# Mutating an antibody Fv against an Acidocella DUF971 protein

Target, a DUF971 family protein from Acidocella: MTEPAQIKIRQAAKRLDLDYEDGSSLSFPAEFLRVQPPAGPGVAELVAGKRLVQILAAEPTGSCALRLKFSDGYESSLYSWDYLRELGREQQVRWRHYLHLLEQAGLERD

Starting Fv, with heavy and light chains each numbered sequentially: VH: EVQLQQSGAELVKAGASVKLSCPASGLDFTDYAMHWVKQRPEQGLEWIGRIVHKTGTTKFDPKFQGKATITADTSSNTAYLQLSSLTSEDTAVYYCARPYDLDLAYWGQGTTLTVSS VL: DIQMTQSSSSFSVSLGDRVTITCKATEDINNMLAWYQQKPGSAPRLLISGASTLETGVPSRFSGSGSGKDYTLSITSLQTEDVATYYCQQAYDSPRTFGGGTKLEIK

Backbone model:
Amino acid sequence: MTEPAQIKIRQAAKRLDLDYEDGSSLSFPAEFLRVQPPAGPGVAELVAGKRLVQILAAEPTGSCALRLKFSDGYESSLYSWDYLRELGREQQVRWRHYLHLLEQAGLERD
Amino acid sequence: EVQLQQSGAELVKAGASVKLSCPASGLDFTDYAMHWVKQRPEQGLEWIGRIVHKTGTTKFDPKFQGKATITADTSSNTAYLQLSSLTSEDTAVYYCARPYDLDLAYWGQGTTLTVSS
Amino acid sequence: DIQMTQSSSSFSVSLGDRVTITCKATEDINNMLAWYQQKPGSAPRLLISGASTLETGVPSRFSGSGSGKDYTLSITSLQTEDVATYYCQQAYDSPRTFGGGTKLEIK
Repeated sequence: MTEPAQIKIRQAAKRLDLDYEDGSSLSFPAEFLRVQPPAGPGVAELVAGKRLVQILAAEPTGSCALRLKFSDGYESSLYSWDYLRELGREQQVRWRHYLHLLEQAGLERD
Repeated sequence: EVQLQQSGAELVKAGASVKLSCPASGLDFTDYAMHWVKQRPEQGLEWIGRIVHKTGTTKFDPKFQGKATITADTSSNTAYLQLSSLTSEDTAVYYCARPYDLDLAYWGQGTTLTVSS
Repeated sequence: DIQMTQSSSSFSVSLGDRVTITCKATEDINNMLAWYQQKPGSAPRLLISGASTLETGVPSRFSGSGSGKDYTLSITSLQTEDVATYYCQQAYDSPRTFGGGTKLEIK
């Protein structure tokens, strides 16, 4: 819902930072965002091999979402402000589950 | 009930190889990984590596690359650890362990390997 | 590789003590830390996952905390059955390294 007051790309650190007017903030690894795209119903694709991915650009699209351009060429997903807040609340649980899924599939972050 | 019933103690000469087994029971036939952990006498735990049973893919701590081989037989739900070119440094208890989620929730009782000169 | 350091290899403790065991990683491991208890002659037992989540059947006198690189395991009101060696392990990246262990000994 609420758009962040500031969006910062830390490309070398491979992070995205969002600062909000109420003084709160979110920080995400680029890899985390790359493997947690907003998914449609019915199909969850396990994305692997993204350890080194960087965010090259972050472009607000319309009034409700952010387009991210990744160093691997991926830019087709729109991250709503609500989804980014959900990712912030669920970051550790989602990352733990992602690592579990990689191990089960025999896939790697590299 | 998950059970990992490891093979019995081994006494093996230096320079030889040994293959340790970890049959599992009480598990559904589904995807899972099996991890192997080394513990030398009165020493800490060392992660060796793991195998994903469905795909046969493995991952190792680099210091065990070339020393350890991990295999599995999905029809018998058994994982194996083979150690080659044994030295006194290989004398240890070897555990198999299975994650529930990410962390090692189920452990075998351990197999004691003694390498003699 | 991520190294895990437990600063004390052993503690002399008394029944009823509060005991705090520390574990430090060389990199931020994002709470991907487990604590294991091992008694002599037995396999390790998973106590805590995700830095702070108690596993089923673990007494509530055990707790885990920490973030980033620094983690702790606490035991309030130590019992005789808590005399064991405690290991941390990170699951953030391969190899999934253990700490060196901290042994509790009764005075």

Every structure and every effect on binding described here comes from computational prediction, not from measurement.

## 1. Heavy p.Thr57Val

With heavy p.Thr57Val, association with the target is predicted to be disfavored relative to the starting design. Both threonine and valine rest against target Gly106 from this CDR-H2 position, and light Gly50 gains a backbone hydrogen bond to target Gln92. The side chains are similar in size, so the cost may lie in replacing a polar hydroxyl with a methyl. Threonine stays.

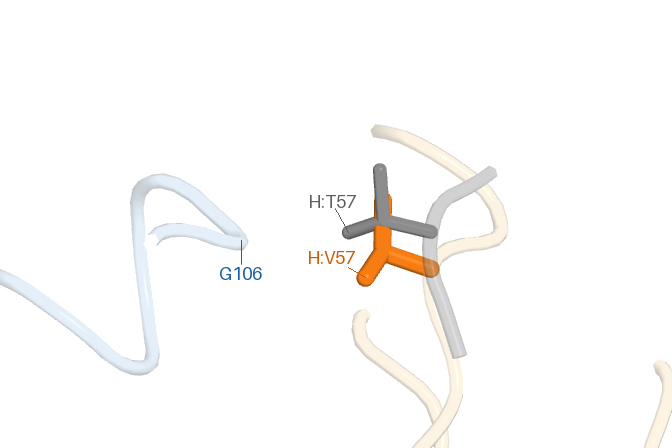
Heavy p.Thr57Val beside target Gly106, with the old side chain in gray, the new one in orange and the target in blue. Here and below, any dashes link polar atoms that lie close in one sampled model; the discussion ignores those that don't recur across predictions.

## 2. Heavy p.Leu102Met

The heavy p.Leu102Met form is predicted to perform worse against the target than the starting design. In CDR-H3, leucine lies against target Arg96 and Leu99. Methionine keeps both contacts and also reaches target His100. That extra reach does not pay, perhaps because a flexible chain is costlier to hold in place than a compact, branched one. Leucine is retained.

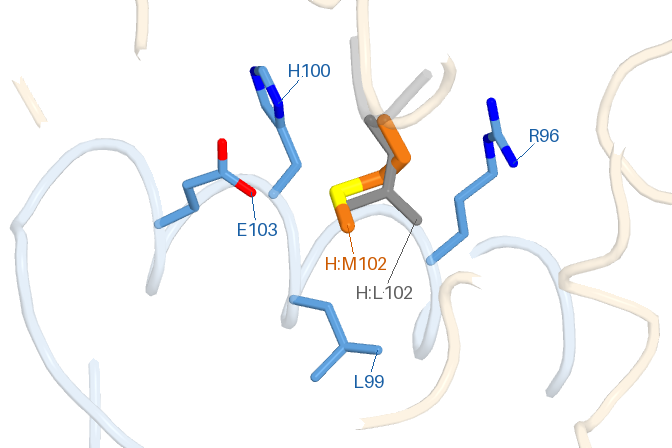
Heavy p.Leu102Met with target Arg96, Leu99, His100 and Glu103.

## 3. Heavy p.Thr57Ile

Heavy p.Thr57Ile renders the binder less potent than the starting design in the prediction. Isoleucine still meets target Gly106, but the salt bridge between light Arg96 and target Glu103 is lost. Taken with the valine result, this suggests that the position prefers polar threonine to a purely hydrophobic branched residue. The mutation is dropped.

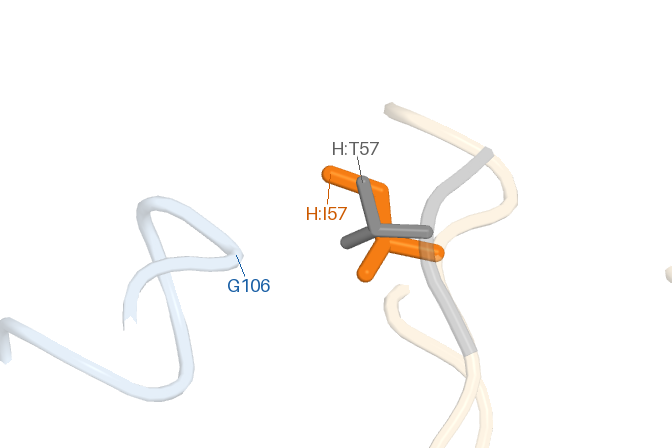
Heavy p.Thr57Ile next to target Gly106.

## 4. Heavy p.Thr55Ile

Heavy p.Thr55Ile, applied to the starting design, yields a far looser predicted binder. The CDR-H2 threonine only grazes target Ala105 and Gly106. The isoleucine candidate cannot be placed reliably on the target, so there are no new contacts to interpret. Added bulk may be the difficulty, but that is conjecture. The candidate is set aside.

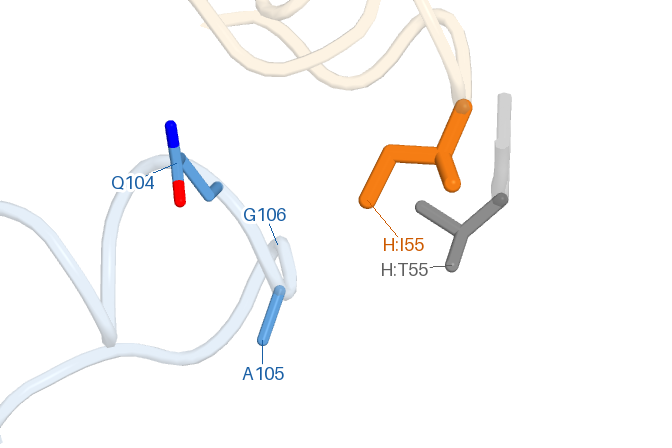
Heavy p.Thr55Ile with target Gln104, Ala105 and Gly106.

## 5. Heavy p.Pro99Arg

With heavy p.Pro99Arg, the modelled interaction is severely undermined relative to the starting design. This CDR-H3 proline has only marginal contact with target Glu103, and the arginine candidate gives no trustworthy bound structure. Proline restricts the backbone, so it may help shape the loop that presents heavy Asp101, Leu102 and Asp103. A long, charged replacement could disturb that arrangement. Proline stays.

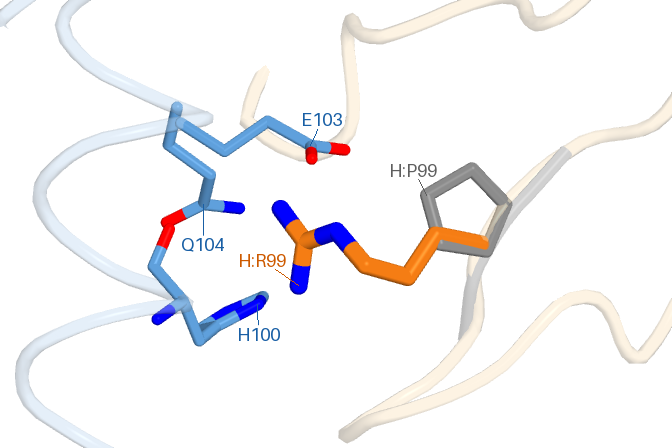
Heavy p.Pro99Arg laid onto the earlier design's pose, with target His100, Glu103 and Gln104.

## 6. Heavy p.Lys59Asn

Given heavy p.Lys59Asn, predicted binding drops below that of the starting design. The CDR-H2 lysine lies along target Glu108 and forms a salt bridge with it, whereas the shorter, neutral asparagine hardly reaches it. Light Asn31 gains a hydrogen bond to target Gln92, which apparently does not make up for the lost charge pair and packing. Lysine is kept.

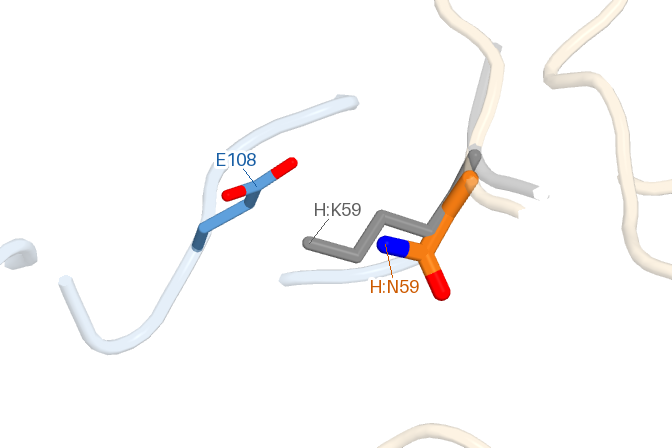
Heavy p.Lys59Asn beside target Glu108.

## 7. Light p.Gly50Gln

For the binder carrying light p.Gly50Gln, predicted association is on par with the starting design. Glycine in CDR-L2 scarcely contacts target Arg96, while glutamine settles against it. Meanwhile, light Tyr92 loses its backbone hydrogen bond to target Arg109. The gain and the loss may cancel, and the mutation is not carried forward.

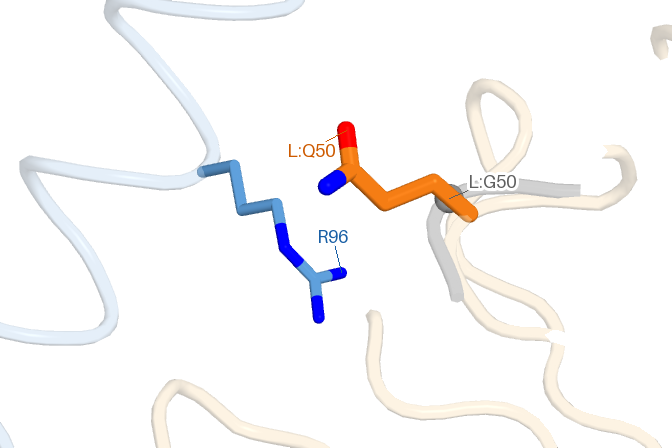
Light p.Gly50Gln next to target Arg96.

## 8. Light p.Tyr92Arg

The light p.Tyr92Arg form is predicted to perform far worse than the starting design. In CDR-L3, tyrosine leans on target Trp95 and makes a backbone hydrogen bond to target Arg109. With arginine, the binding geometry is too uncertain to assign contacts. A plausible cause is repulsion from the nearby target Arg51 and Arg109, both positively charged. The candidate is discarded.

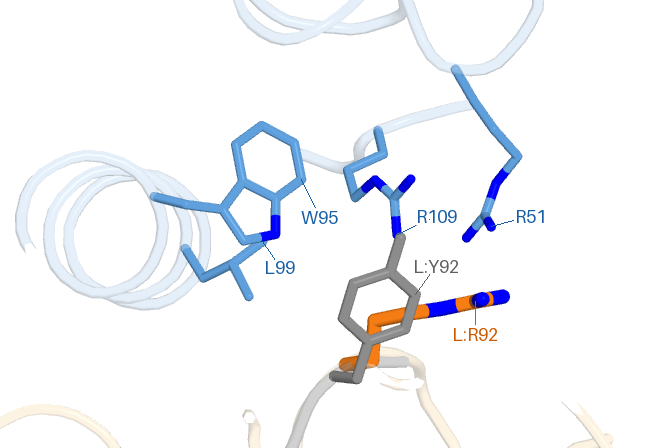
Light p.Tyr92Arg with target Arg51, Trp95, Leu99 and Arg109.

## 9. Light p.Ser49Leu

Light p.Ser49Leu is expected to render the binder less potent than the starting design. This framework position sits just before CDR-L2, and serine and leucine alike make only glancing contact with target Arg96. The contacts do not explain the decline. The starting sequence remains the best design so far.

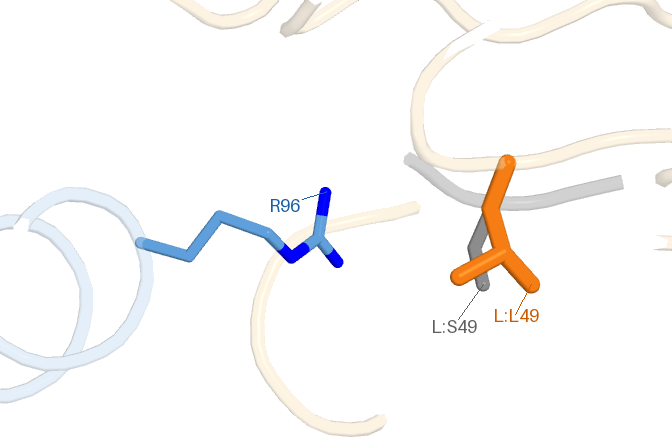
Light p.Ser49Leu near target Arg96.

## 10. Heavy p.Asp103Glu

Heavy p.Asp103Glu, applied to the starting design, yields a far tighter predicted binder. Both acids form a salt bridge from CDR-H3 to target Arg96. Elsewhere, heavy Asp101 gains a hydrogen bond to target His100, and light Tyr92 loses its backbone hydrogen bond to target Arg109.

Glutamate is one methylene longer, which may let the charge pair form with less strain and allow the loop to settle against the target helix. The contact changes alone do not account for so large a gain. This candidate becomes the best design so far.

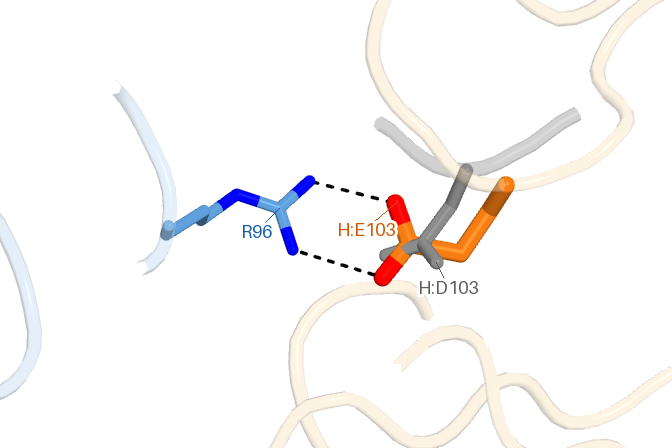
Heavy p.Asp103Glu beside target Arg96.

## 11. Light p.Tyr92Asp

With light p.Tyr92Asp, the modelled interaction is reinforced relative to the best design so far. Tyrosine in this background simply rests on target Trp95. Aspartate instead hydrogen bonds to that tryptophan, forms a salt bridge with target Arg109 and restores the backbone hydrogen bond to it.

The surroundings shift too. Light Asn30 moves its packing from target Gln92 to Trp95. At target His100, heavy Asp101 trades a hydrogen bond for packing, and heavy Leu102 loses contact. The opposite outcomes for aspartate and arginine at light position 92 suggest that complementing the target's positive charge matters here. The mutation is carried forward alongside heavy p.Asp103Glu.

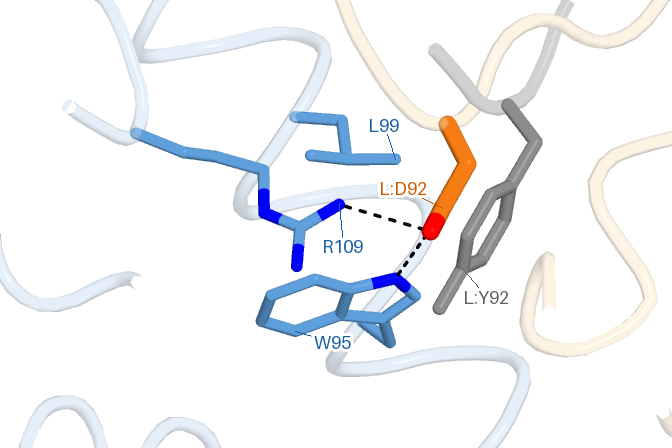
Light p.Tyr92Asp with target Trp95, Leu99 and Arg109.

## 12. Light p.Met32Gln

Given light p.Met32Gln, predicted binding stays level with the best design so far. The CDR-L1 methionine spreads across target Gln92, Trp95, Arg96 and Leu99. Glutamine gives up the packing on Gln92 and Trp95, keeps the rest and adds a hydrogen bond to target Arg96.

At target His100, heavy Asp101 returns from packing to a hydrogen bond, and heavy Leu102 regains contact. A flexible side chain of similar length seems able to exchange some packing for polar contact. Methionine stays.

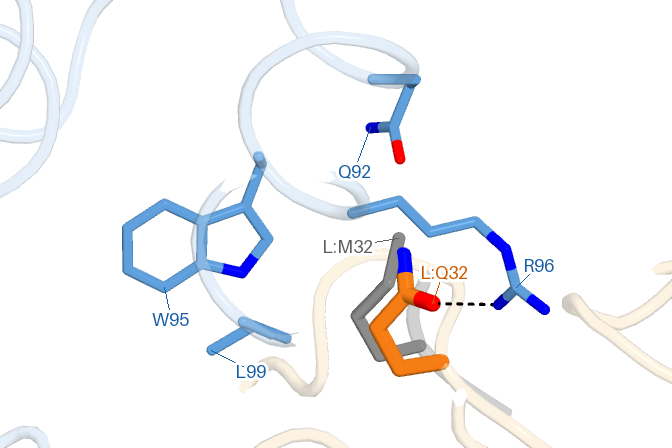
Light p.Met32Gln with target Gln92, Trp95, Arg96 and Leu99.

## 13. Light p.Ser94Thr

For the binder carrying light p.Ser94Thr, computed association is on par with the best design so far. Either residue offers a hydroxyl from CDR-L3, and both hydrogen bond to target Glu108, which probably explains the tie. Heavy Lys59 stops packing against the same glutamate, at no evident net cost. Serine is retained.

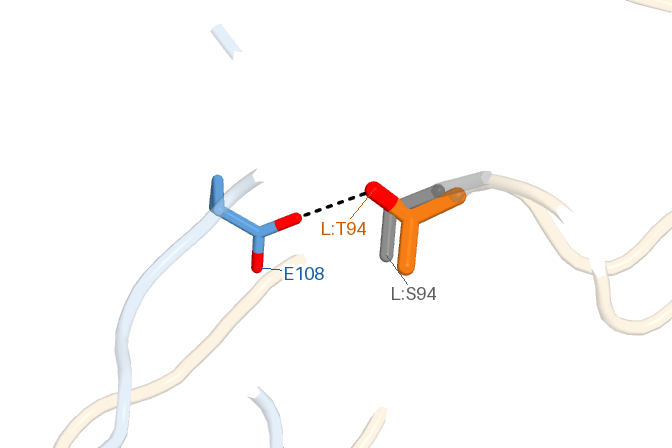
Light p.Ser94Thr next to target Glu108.

## 14. Heavy p.Thr55Val

The heavy p.Thr55Val form is predicted to perform on a par with the best design so far. Like threonine, valine only brushes target Ala105 and Gly106. New contacts from heavy Tyr32 to target His100 and from heavy Val52 to target Gln104 bring no clear benefit.

Valine is close to threonine in size, which may be why it is tolerated where isoleucine is not, although the two are tested in different backgrounds. The mutation is not adopted.

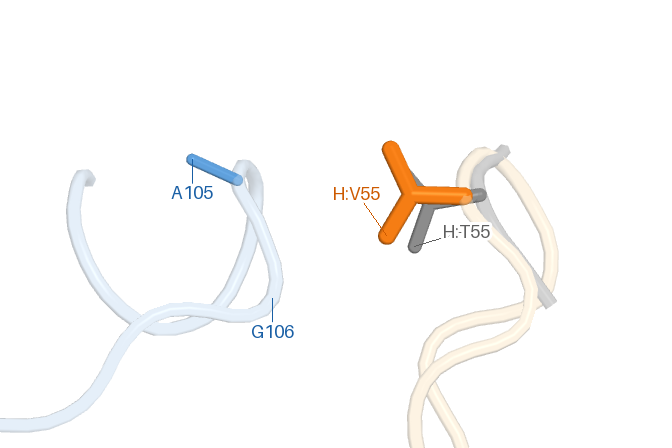
Heavy p.Thr55Val with target Ala105 and Gly106.

## 15. Light p.Asp93Trp

Light p.Asp93Trp leaves predicted potency neither higher nor lower than in the best design so far. The CDR-L3 aspartate contacts target Arg51 and forms a salt bridge with it, but also sits near the like charge of target Glu108. Tryptophan removes both the attraction and the repulsion, and lies across target Arg51, Arg109 and Asp110. These changes appear to balance, and aspartate stays.

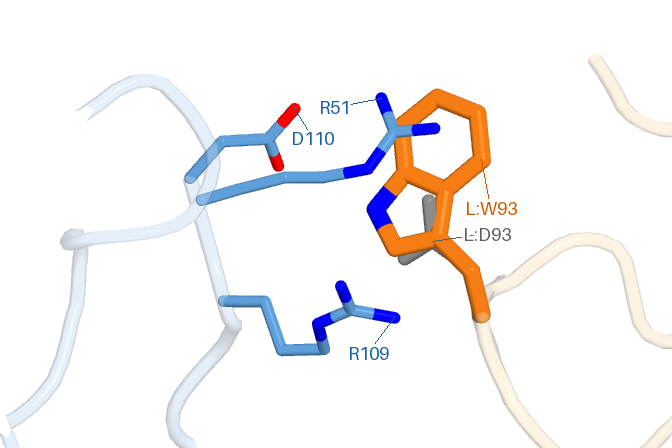
Light p.Asp93Trp with target Arg51, Arg109 and Asp110.

## 16. Light p.Met32Trp

Light p.Met32Trp, applied to the best design so far, yields a far looser predicted binder. Tryptophan touches the same target residues as methionine, namely Gln92, Trp95, Arg96 and Leu99, so the contact partners do not explain the loss. Since glutamine is tolerated here, the rigid, bulky indole may fit poorly where a slender chain can follow the helix surface. The candidate is discarded.

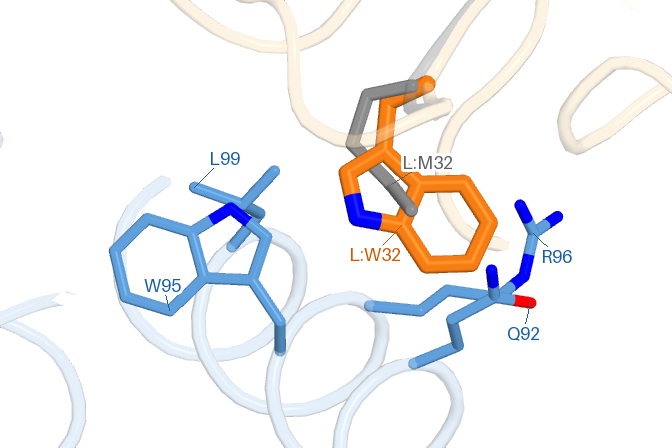
Light p.Met32Trp with target Gln92, Trp95, Arg96 and Leu99.

## 17. Heavy p.Asp31His

With heavy p.Asp31His, the modelled interaction is essentially undisturbed relative to the best design so far. This CDR-H1 position makes a backbone hydrogen bond to target Gln104 with either residue. The contact appears to depend little on the side chain, which would explain why removing the charge makes so little difference. Aspartate is kept.

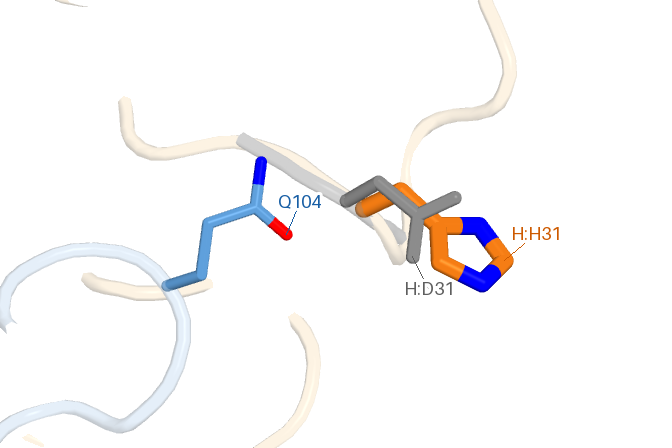
Heavy p.Asp31His beside target Gln104.

## The final design

The best design overall carries heavy p.Asp103Glu and light p.Tyr92Asp. It is predicted to bind far better than the starting Fv, and its interface is modelled with confidence.

Final sequence: VH: EVQLQQSGAELVKAGASVKLSCPASGLDFTDYAMHWVKQRPEQGLEWIGRIVHKTGTTKFDPKFQGKATITADTSSNTAYLQLSSLTSEDTAVYYCARPYDLELAYWGQGTTLTVSS VL: DIQMTQSSSSFSVSLGDRVTITCKATEDINNMLAWYQQKPGSAPRLLISGASTLETGVPSRFSGSGSGKDYTLSITSLQTEDVATYYCQQADDSPRTFGGGTKLEIK

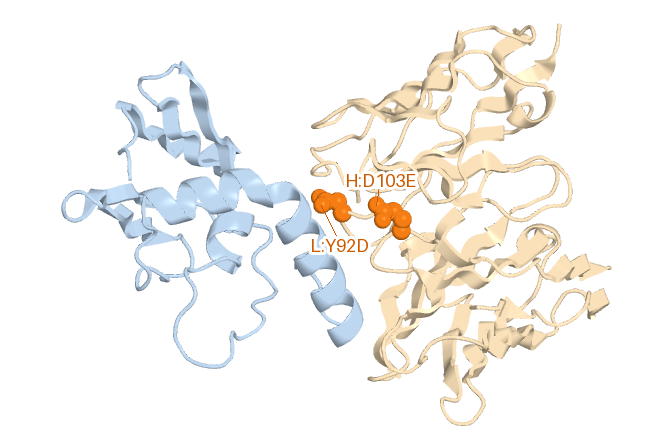
The whole final complex, with the target in pale blue, the binder in pale orange and the side chains from heavy p.Asp103Glu and light p.Tyr92Asp as orange spheres.

## What this target wants from a binder

The predictions favor acidic side chains facing the target's arginines. Heavy Asp101 and Glu103 pair with target Arg96, with glutamate strongly preferred to aspartate at heavy position 103. Light Asp92 engages target Arg109 and Trp95. Light Asp93 pairs with target Arg51, although broad packing by tryptophan serves about as well there.

The target's glutamates are met by basic residues and hydrogen bond donors. In the final model, target Glu103 is held by heavy His35 and light Arg96. Target Glu108 has a salt bridge to heavy Arg50, packing from heavy Lys59 and a hydrogen bond from light position 94, where serine or threonine will do.

Along the target helix around Trp95, Arg96 and Leu99, the predictions favor medium-sized side chains: leucine over methionine at heavy position 102, and flexible methionine or glutamine at light position 32. Near target Gly106, they favor threonine at heavy position 57 and threonine or valine at heavy position 55.

The changes most worth avoiding, by their predicted cost, are arginine at light position 92 or in place of heavy Pro99, tryptophan at light position 32 and isoleucine at heavy position 55. Also disfavored are valine or isoleucine at heavy position 57, asparagine at heavy position 59 and leucine at light position 49. Across these candidates, the predicted gains come from well-placed carboxylates, while added hydrophobic bulk is neutral at best.